Scientist: The target is a DUF2384 domain-containing protein from Paenibacillus: MREIYLKEFKEDSWEEMVQLYQELYNEVEPGLRTRVESSGIPEDILRVLLPDMGEYLLTWMEEQVPALGYEKPSDYLKTAEGTRALKSAILRMPR

The starting binder is a nanobody: QGQLVESGGGLVQPGGSLRLSCADAGSISGADIMAWYRQAPGKERELVARISSIGAAMYADFVKGRFTISRDNAKSTLYLQMNSLKPEDTAMYYCARLDPDYFEDDAYWGQGTRVTVSA

Here is the predicted structure of the unmutated complex.
Amino acid sequence: MREIYLKEFKEDSWEEMVQLYQELYNEVEPGLRTRVESSGIPEDILRVLLPDMGEYLLTWMEEQVPALGYEKPSDYLKTAEGTRALKSAILRMPR
Amino acid sequence: QGQLVESGGGLVQPGGSLRLSCADAGSISGADIMAWYRQAPGKERELVARISSIGAAMYADFVKGRFTISRDNAKSTLYLQMNSLKPEDTAMYYCARLDPDYFEDDAYWGQGTRVTVSA
Repeated sequence: MREIYLKEFKEDSWEEMVQLYQELYNEVEPGLRTRVESSGIPEDILRVLLPDMGEYLLTWMEEQVPALGYEKPSDYLKTAEGTRALKSAILRMPR
Repeated sequence: QGQLVESGGGLVQPGGSLRLSCADAGSISGADIMAWYRQAPGKERELVARISSIGAAMYADFVKGRFTISRDNAKSTLYLQMNSLKPEDTAMYYCARLDPDYFEDDAYWGQGTRVTVSA
């Protein structure tokens, strides 16, 4: 799955998604934002995921996710290429 | 799956209002996104609005501020307040639960409620 997602990565699409979520992120309860911002997850990924998942985001990062080939999102984040692959996967989430 | 039940549809004149409800829309998980979709005859099903368990809502461009999605977690119910209805809004309206762990047909659908907007 990683190689497929990496080949699909389109930075313009990712930046548009981050902008779409910015106002939603600003409306999230400040205490929750502070907790997840200390987690080590990249800020742009937090912007997109926190409004949709809330605090469950932290649990999801450590689950073996079927859409990621049963790998953990946190394992994707260990490399720059893995991070781009994870962003591509996030762009494919149902919306 | 037959766990989601939509209601509140009907016949209304242009400019009118309806409030759609979806029972069993409540969520235990923070990953649950609830949504309203619609499908007119001969067209593909399209997203109308979605709302996360923490209240973050998004709307399709054609809504243009006319509809409001909300959820009442205590009653396990999803709502769509539809104002300023147009004939183009005529469709079957479906409640859905979206799962971010799967990218396609993991949505759980209701049977739909019909909305007809005509003079």

With each chain numbered sequentially, how does it sit?

Colleague: The structures and binding effects, however plausible, are computed rather than measured. In the binder's CDR2 loop, R50 forms a salt bridge with target D52, S52 hydrogen-bonds to the backbone of target P51, and M58 lies against target L20, Y21 and L24. CDR1 touches target D52 and Y56, while CDR3 reaches target residues including W60, P66, A67 and P94.

Scientist: Take that design as the reference. In the first trial, which binds more tightly, the reference or a binder with the CDR3 mutation D101L?

Colleague: Neither; their predictions look equivalent. Aspartate hydrogen-bonds to target W60 and A67 but sits near the negatively charged E63. Leucine instead rests against target Y56 and W60, with a backbone hydrogen bond to W60. The gains and losses may cancel.

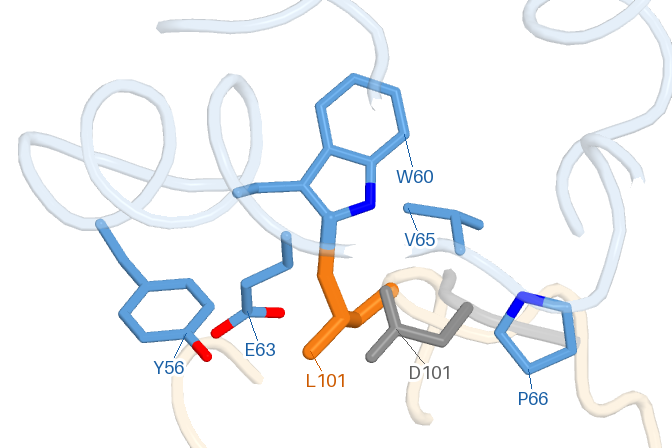
D101L near target Y56, W60 and E63, with the old side chain gray, the new one orange and target residues blue. Each close-up shows one of several predicted models, with close polar atoms joined by dashes; a bond that most other predictions lack is treated as absent in the text.

Scientist: Does A31I with A56I retain, exceed or fall short of the reference's binding?

Colleague: It is predicted to retain it. Binder position 31 still touches target Y56, and position 56 extends from target P51 to L24, E27 and V28, without evident benefit.

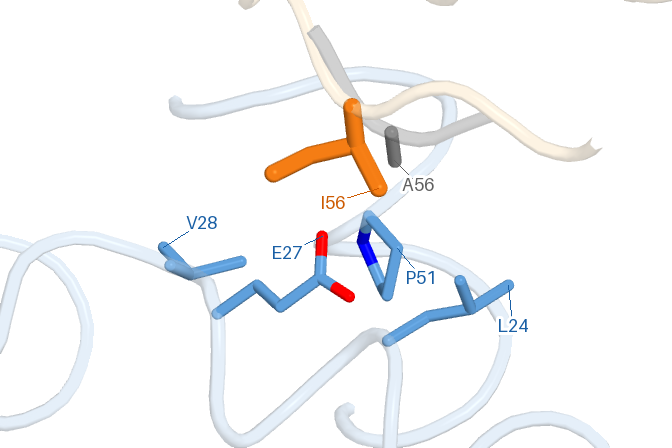
A56I with target L24, E27, V28 and P51.

Scientist: Will A31F, in CDR1, let the binder engage more strongly?

Colleague: No, about as strongly in the model. Phenylalanine meets target Y56 just as alanine does, and binder F103 adds a contact with target P94.

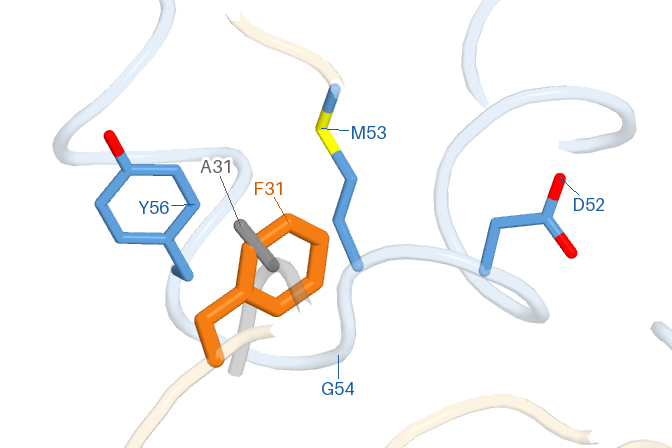
A31F with target D52, M53, G54 and Y56.

Scientist: Which way does F103S, in CDR3, shift affinity?

Colleague: Neither way, by prediction. Phenylalanine covers target Y5, A67, A89, R92 and M93, whereas serine only grazes the surface. A new backbone hydrogen bond between binder E104 and target R92 may compensate.

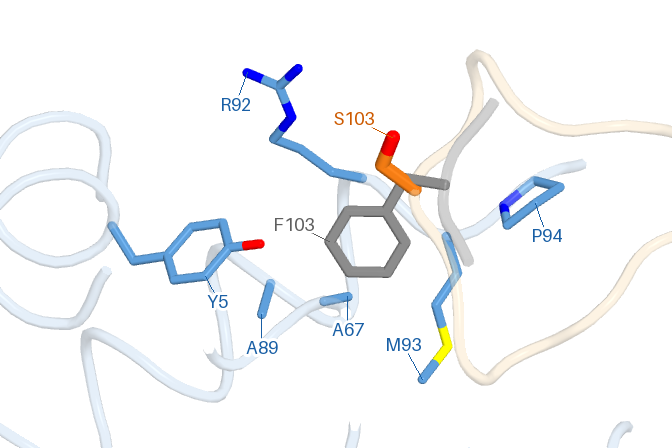
F103S with target Y5, A67, A89, R92 and M93.

Scientist: Is A57W, in CDR2, likely to strengthen binding?

Colleague: No, it is predicted to weaken it. Both side chains merely brush target L24. Binder R50 loses contact with target R95, but that also happens in neutral trials, so the contacts leave this unexplained.

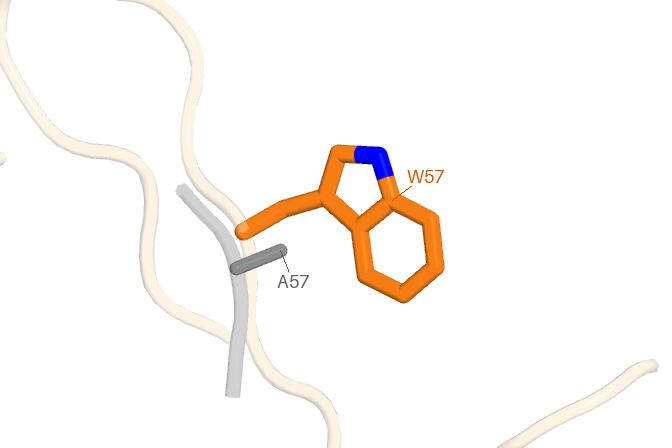
A57W, with no target residue close enough to draw.

Scientist: Which binds more tightly, R50N with F103E or the reference?

Colleague: The reference, by a wide predicted margin. The variant has no reliable pose. Asparagine cannot keep the salt bridge to target D52, and glutamate puts charge where phenylalanine meets a largely nonpolar patch. Either could be responsible.

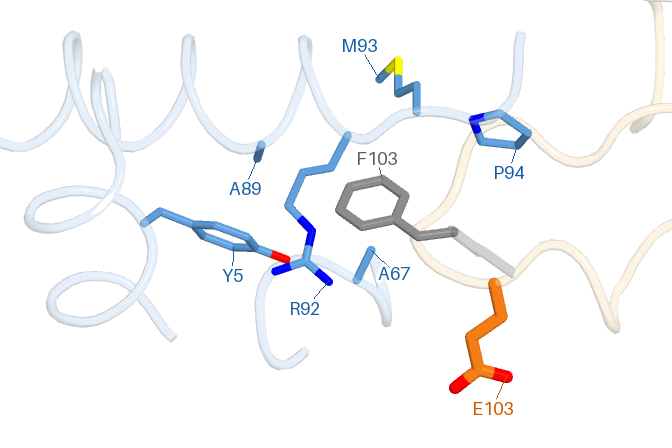
F103E laid onto the earlier design's pose, with target Y5, A67, A89, R92 and M93.

Scientist: Does S29I, in CDR1, match, exceed or fall short of the reference?

Colleague: It matches it in predicted binding. Serine scarcely reaches target Y56, and isoleucine finds no lasting contact, suggesting a peripheral position.

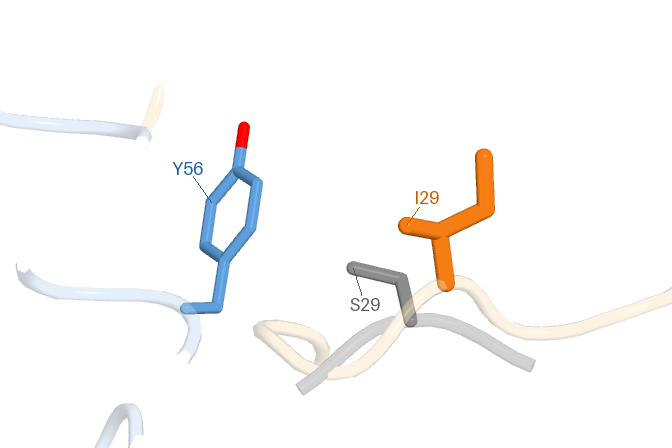
S29I with target Y56.

Scientist: Will M58Y make the binder hold on more strongly?

Colleague: No, far less strongly, according to the prediction. No convincing bound arrangement emerges. Flexible methionine fits against target L20, Y21 and L24, where a rigid, wider ring may not fit.

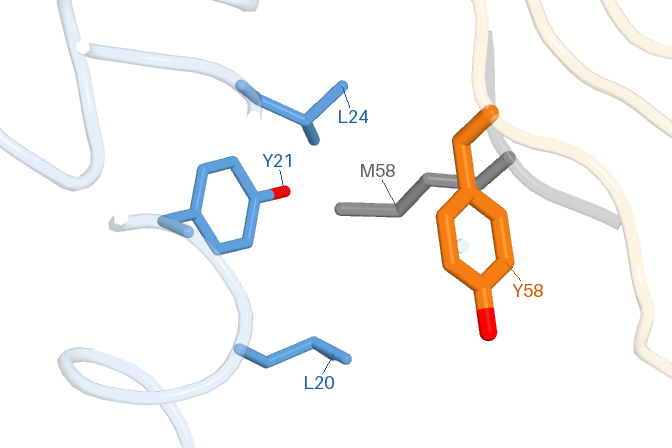
M58Y with target L20, Y21 and L24.

Scientist: In which direction does P100F, in CDR3, move affinity?

Colleague: Upward; predicted affinity rises, and this becomes the reference. Proline touches only target M53. Phenylalanine reaches target D52, M53 and Y56, and its backbone hydrogen-bonds to W60. Binder D101 gives up its own bond to that tryptophan and meets target P66. Both the larger surface and the backbone NH, which proline lacks, could help.

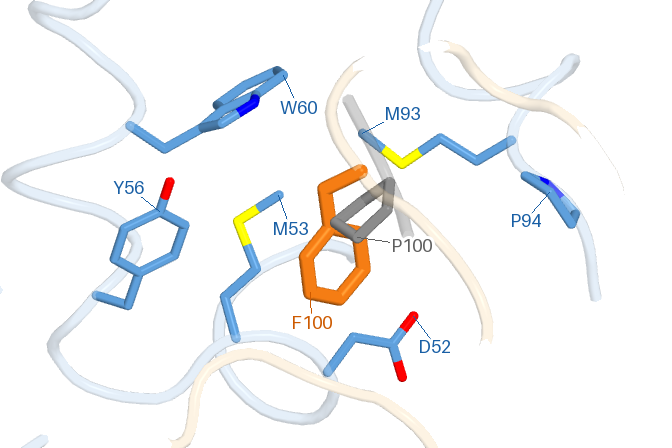
P100F with target D52, M53, Y56 and W60.

Scientist: Is A31Y likely to strengthen binding?

Colleague: Yes, that is the prediction, and the mutation is carried forward. Tyrosine keeps alanine's contact with target Y56, while binder F100 now rests against target W60. The hydroxyl might matter, but isoleucine and phenylalanine were neutral here before P100F, so the benefit could also depend on F100.

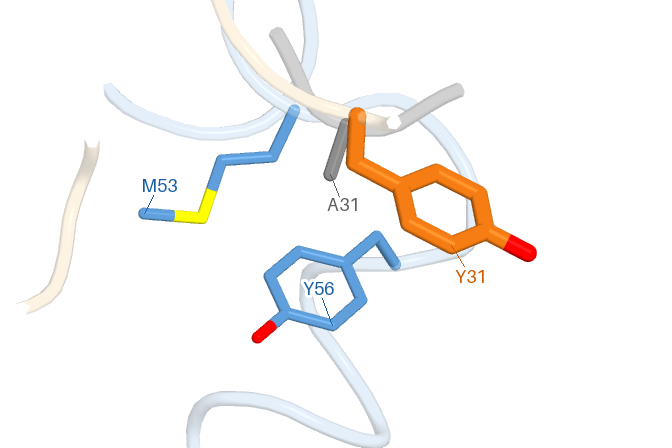
A31Y with target M53 and Y56.

Scientist: Compare R50L with the reference: which binds more tightly?

Colleague: The reference is predicted to, by far. The variant cannot be placed with confidence. Leucine removes a positive charge near target R95 but also the salt bridge to target D52, which appears to matter much more.

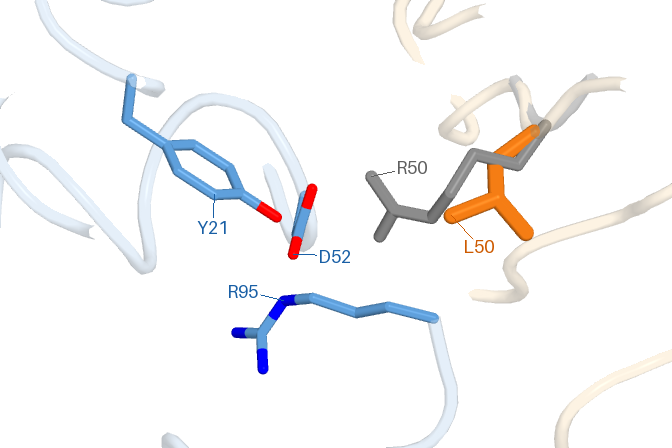
R50L laid onto the earlier design's pose, with target Y21, D52 and R95.

Scientist: Does D99R, in CDR3, retain, exceed or fall short of the reference's binding?

Colleague: It retains it in the model, and the reference stays. Either residue only skims target P94, which may explain why reversing the charge is tolerated. Binder F100 loses its packing against target W60.

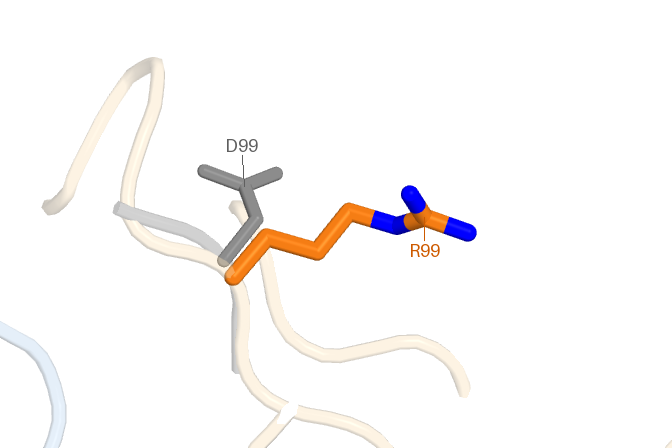
D99R, with no target residue near enough to show.

Scientist: Will Y31L with R50Q engage the target more strongly?

Colleague: No, predicted binding is far weaker. There is no dependable pose. The mutations remove both the ring against target Y56 and the salt bridge to target D52. R50L makes the lost arginine the likelier cause, though this trial cannot separate them.

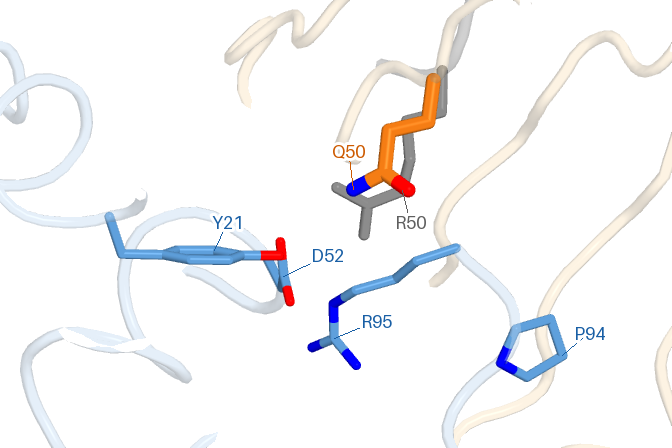
R50Q with target Y21, D52, P94 and R95.

Scientist: Which way does Y102H, in CDR3, shift affinity?

Colleague: Downward; computed affinity drops. Histidine still touches target P66, but binder D101 no longer does. A smaller, more polar ring may cover the proline less well.

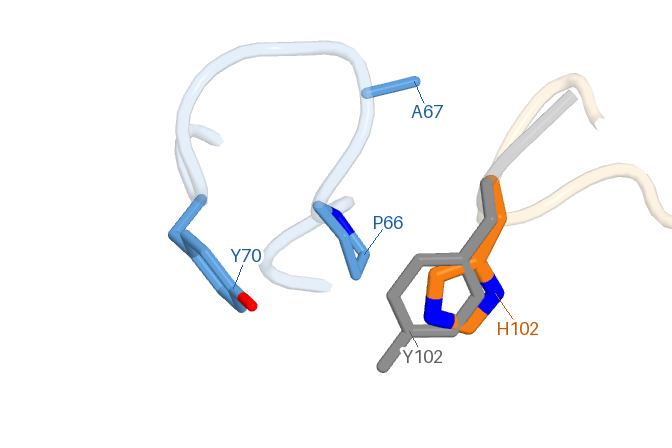
Y102H with target P66, A67 and Y70.

Scientist: Is Y102L likely to strengthen binding?

Colleague: No, it is expected to weaken it. Leucine also keeps target P66, but binder D101 loses that contact, and binder F100 loses its packing and hydrogen bond with target W60. Hydrophobicity alone seems insufficient; tyrosine may help position the loop.

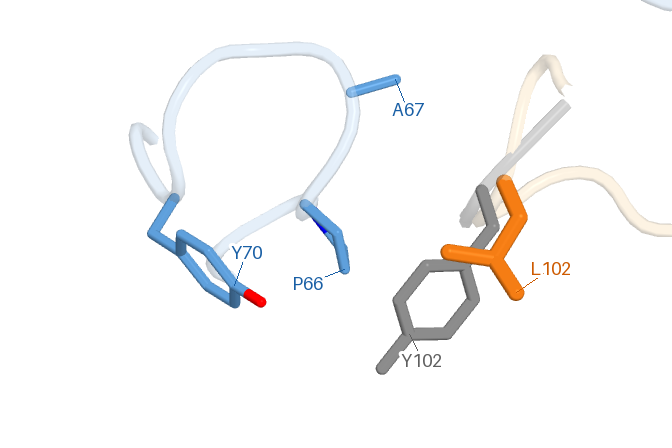
Y102L with target P66, A67 and Y70.

Scientist: Which binds more tightly, D99R with D101L or the reference?

Colleague: The variant is predicted to, and it becomes the reference. Binder R99 hardly touches the target. L101 keeps the backbone bond to target A67, removes the like charge near E63, and settles against W60, A89 and M93. Binder F100 trades target Y56 and its hydrogen bond to W60 for L49 and I90, and binder R50 bonds to the backbone of target P94.

The loop seems to sit better in this hydrophobic patch. Each mutation alone was neutral, D101L in the starting design, so the gain may need the pair or the mutations adopted since.

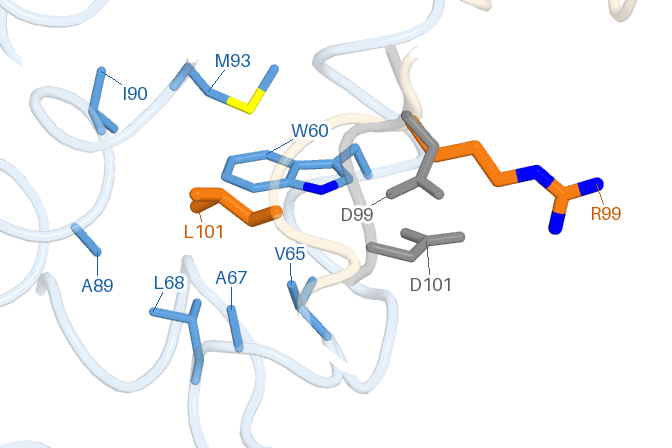
D101L and D99R with target W60, A67, A89, I90 and M93.

Scientist: Does M58I keep, exceed or fall short of that binding?

Colleague: It keeps it, by prediction, and methionine stays. Isoleucine holds target Y21 and L24 while losing L20 and R95. Given the tyrosine result, an aliphatic shape may matter more than reach.

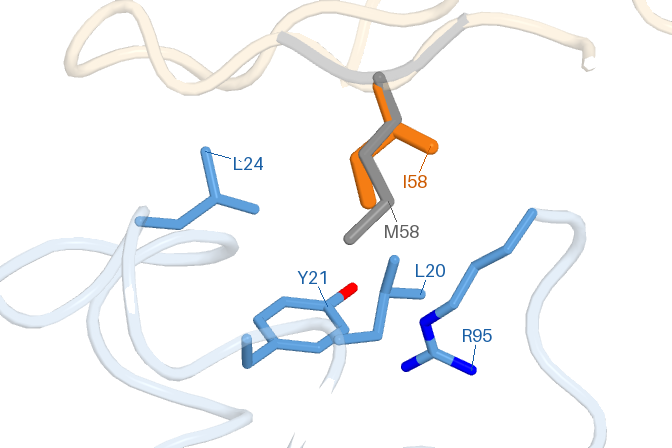
M58I with target L20, Y21, L24 and R95.

Scientist: Will I33L in CDR1, with L98F in CDR3, give stronger engagement?

Colleague: No, weaker in the model. Binder position 33 still meets target D52, but position 98 loses target P94 and has no stable partner. Binder L47, R50 and F100 also lose contacts with target R95, P94 and L49, respectively.

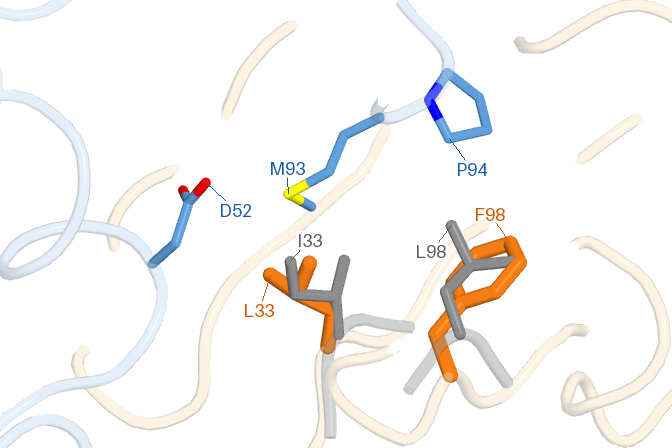
I33L and L98F with target D52, M93 and P94.

Scientist: Is L98F alone likely to strengthen binding?

Colleague: No, predicted binding weakens. Phenylalanine keeps target P94 and adds M93, so the contacts do not explain the drop. Its bulk may suit the site poorly.

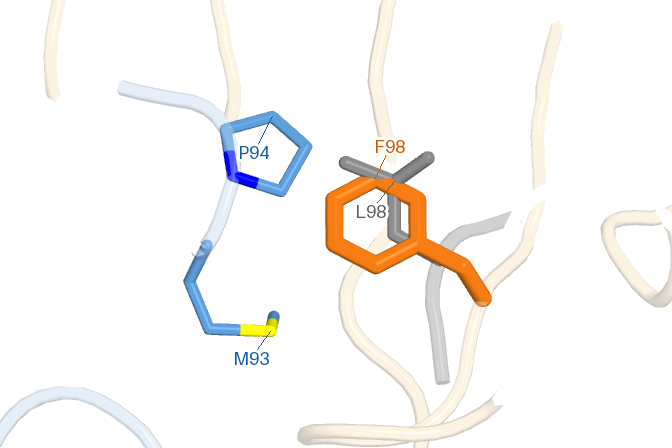
L98F with target M93 and P94.

Scientist: Which design is best overall?

Colleague: The one carrying A31Y, D99R, P100F and D101L, predicted to bind far better than the start: QGQLVESGGGLVQPGGSLRLSCADAGSISGYDIMAWYRQAPGKERELVARISSIGAAMYADFVKGRFTISRDNAKSTLYLQMNSLKPEDTAMYYCARLRFLYFEDDAYWGQGTRVTVSA

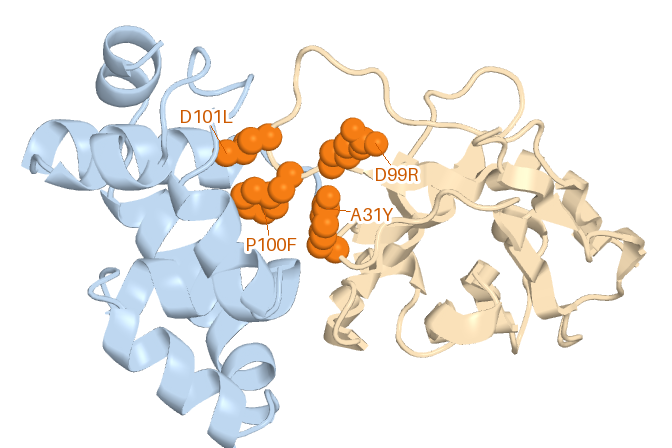
The final complex, with the target pale blue, the binder pale orange and the changed side chains as orange spheres.

Scientist: What does this target want from a binder?

Colleague: The predictions favor a salt bridge beside a well-filled hydrophobic patch. That means arginine at binder position 50, paired with target D52, and phenylalanine at 100 with leucine at 101 against target M53, W60, A89, I90 and M93, in a design that also carries R99. They favor tyrosines at binder 31 and 102, on target Y56 and P66, methionine or isoleucine at binder 58, on target Y21 and L24, and leucine at binder 98, on target P94.

They disfavor replacing binder R50, swapping Y102 for histidine or leucine, and placing bulky aromatics at 57, 58 or 98. Binder positions 29, 56 and 103 look more tolerant, and extra contacts alone do not ensure tighter predicted binding.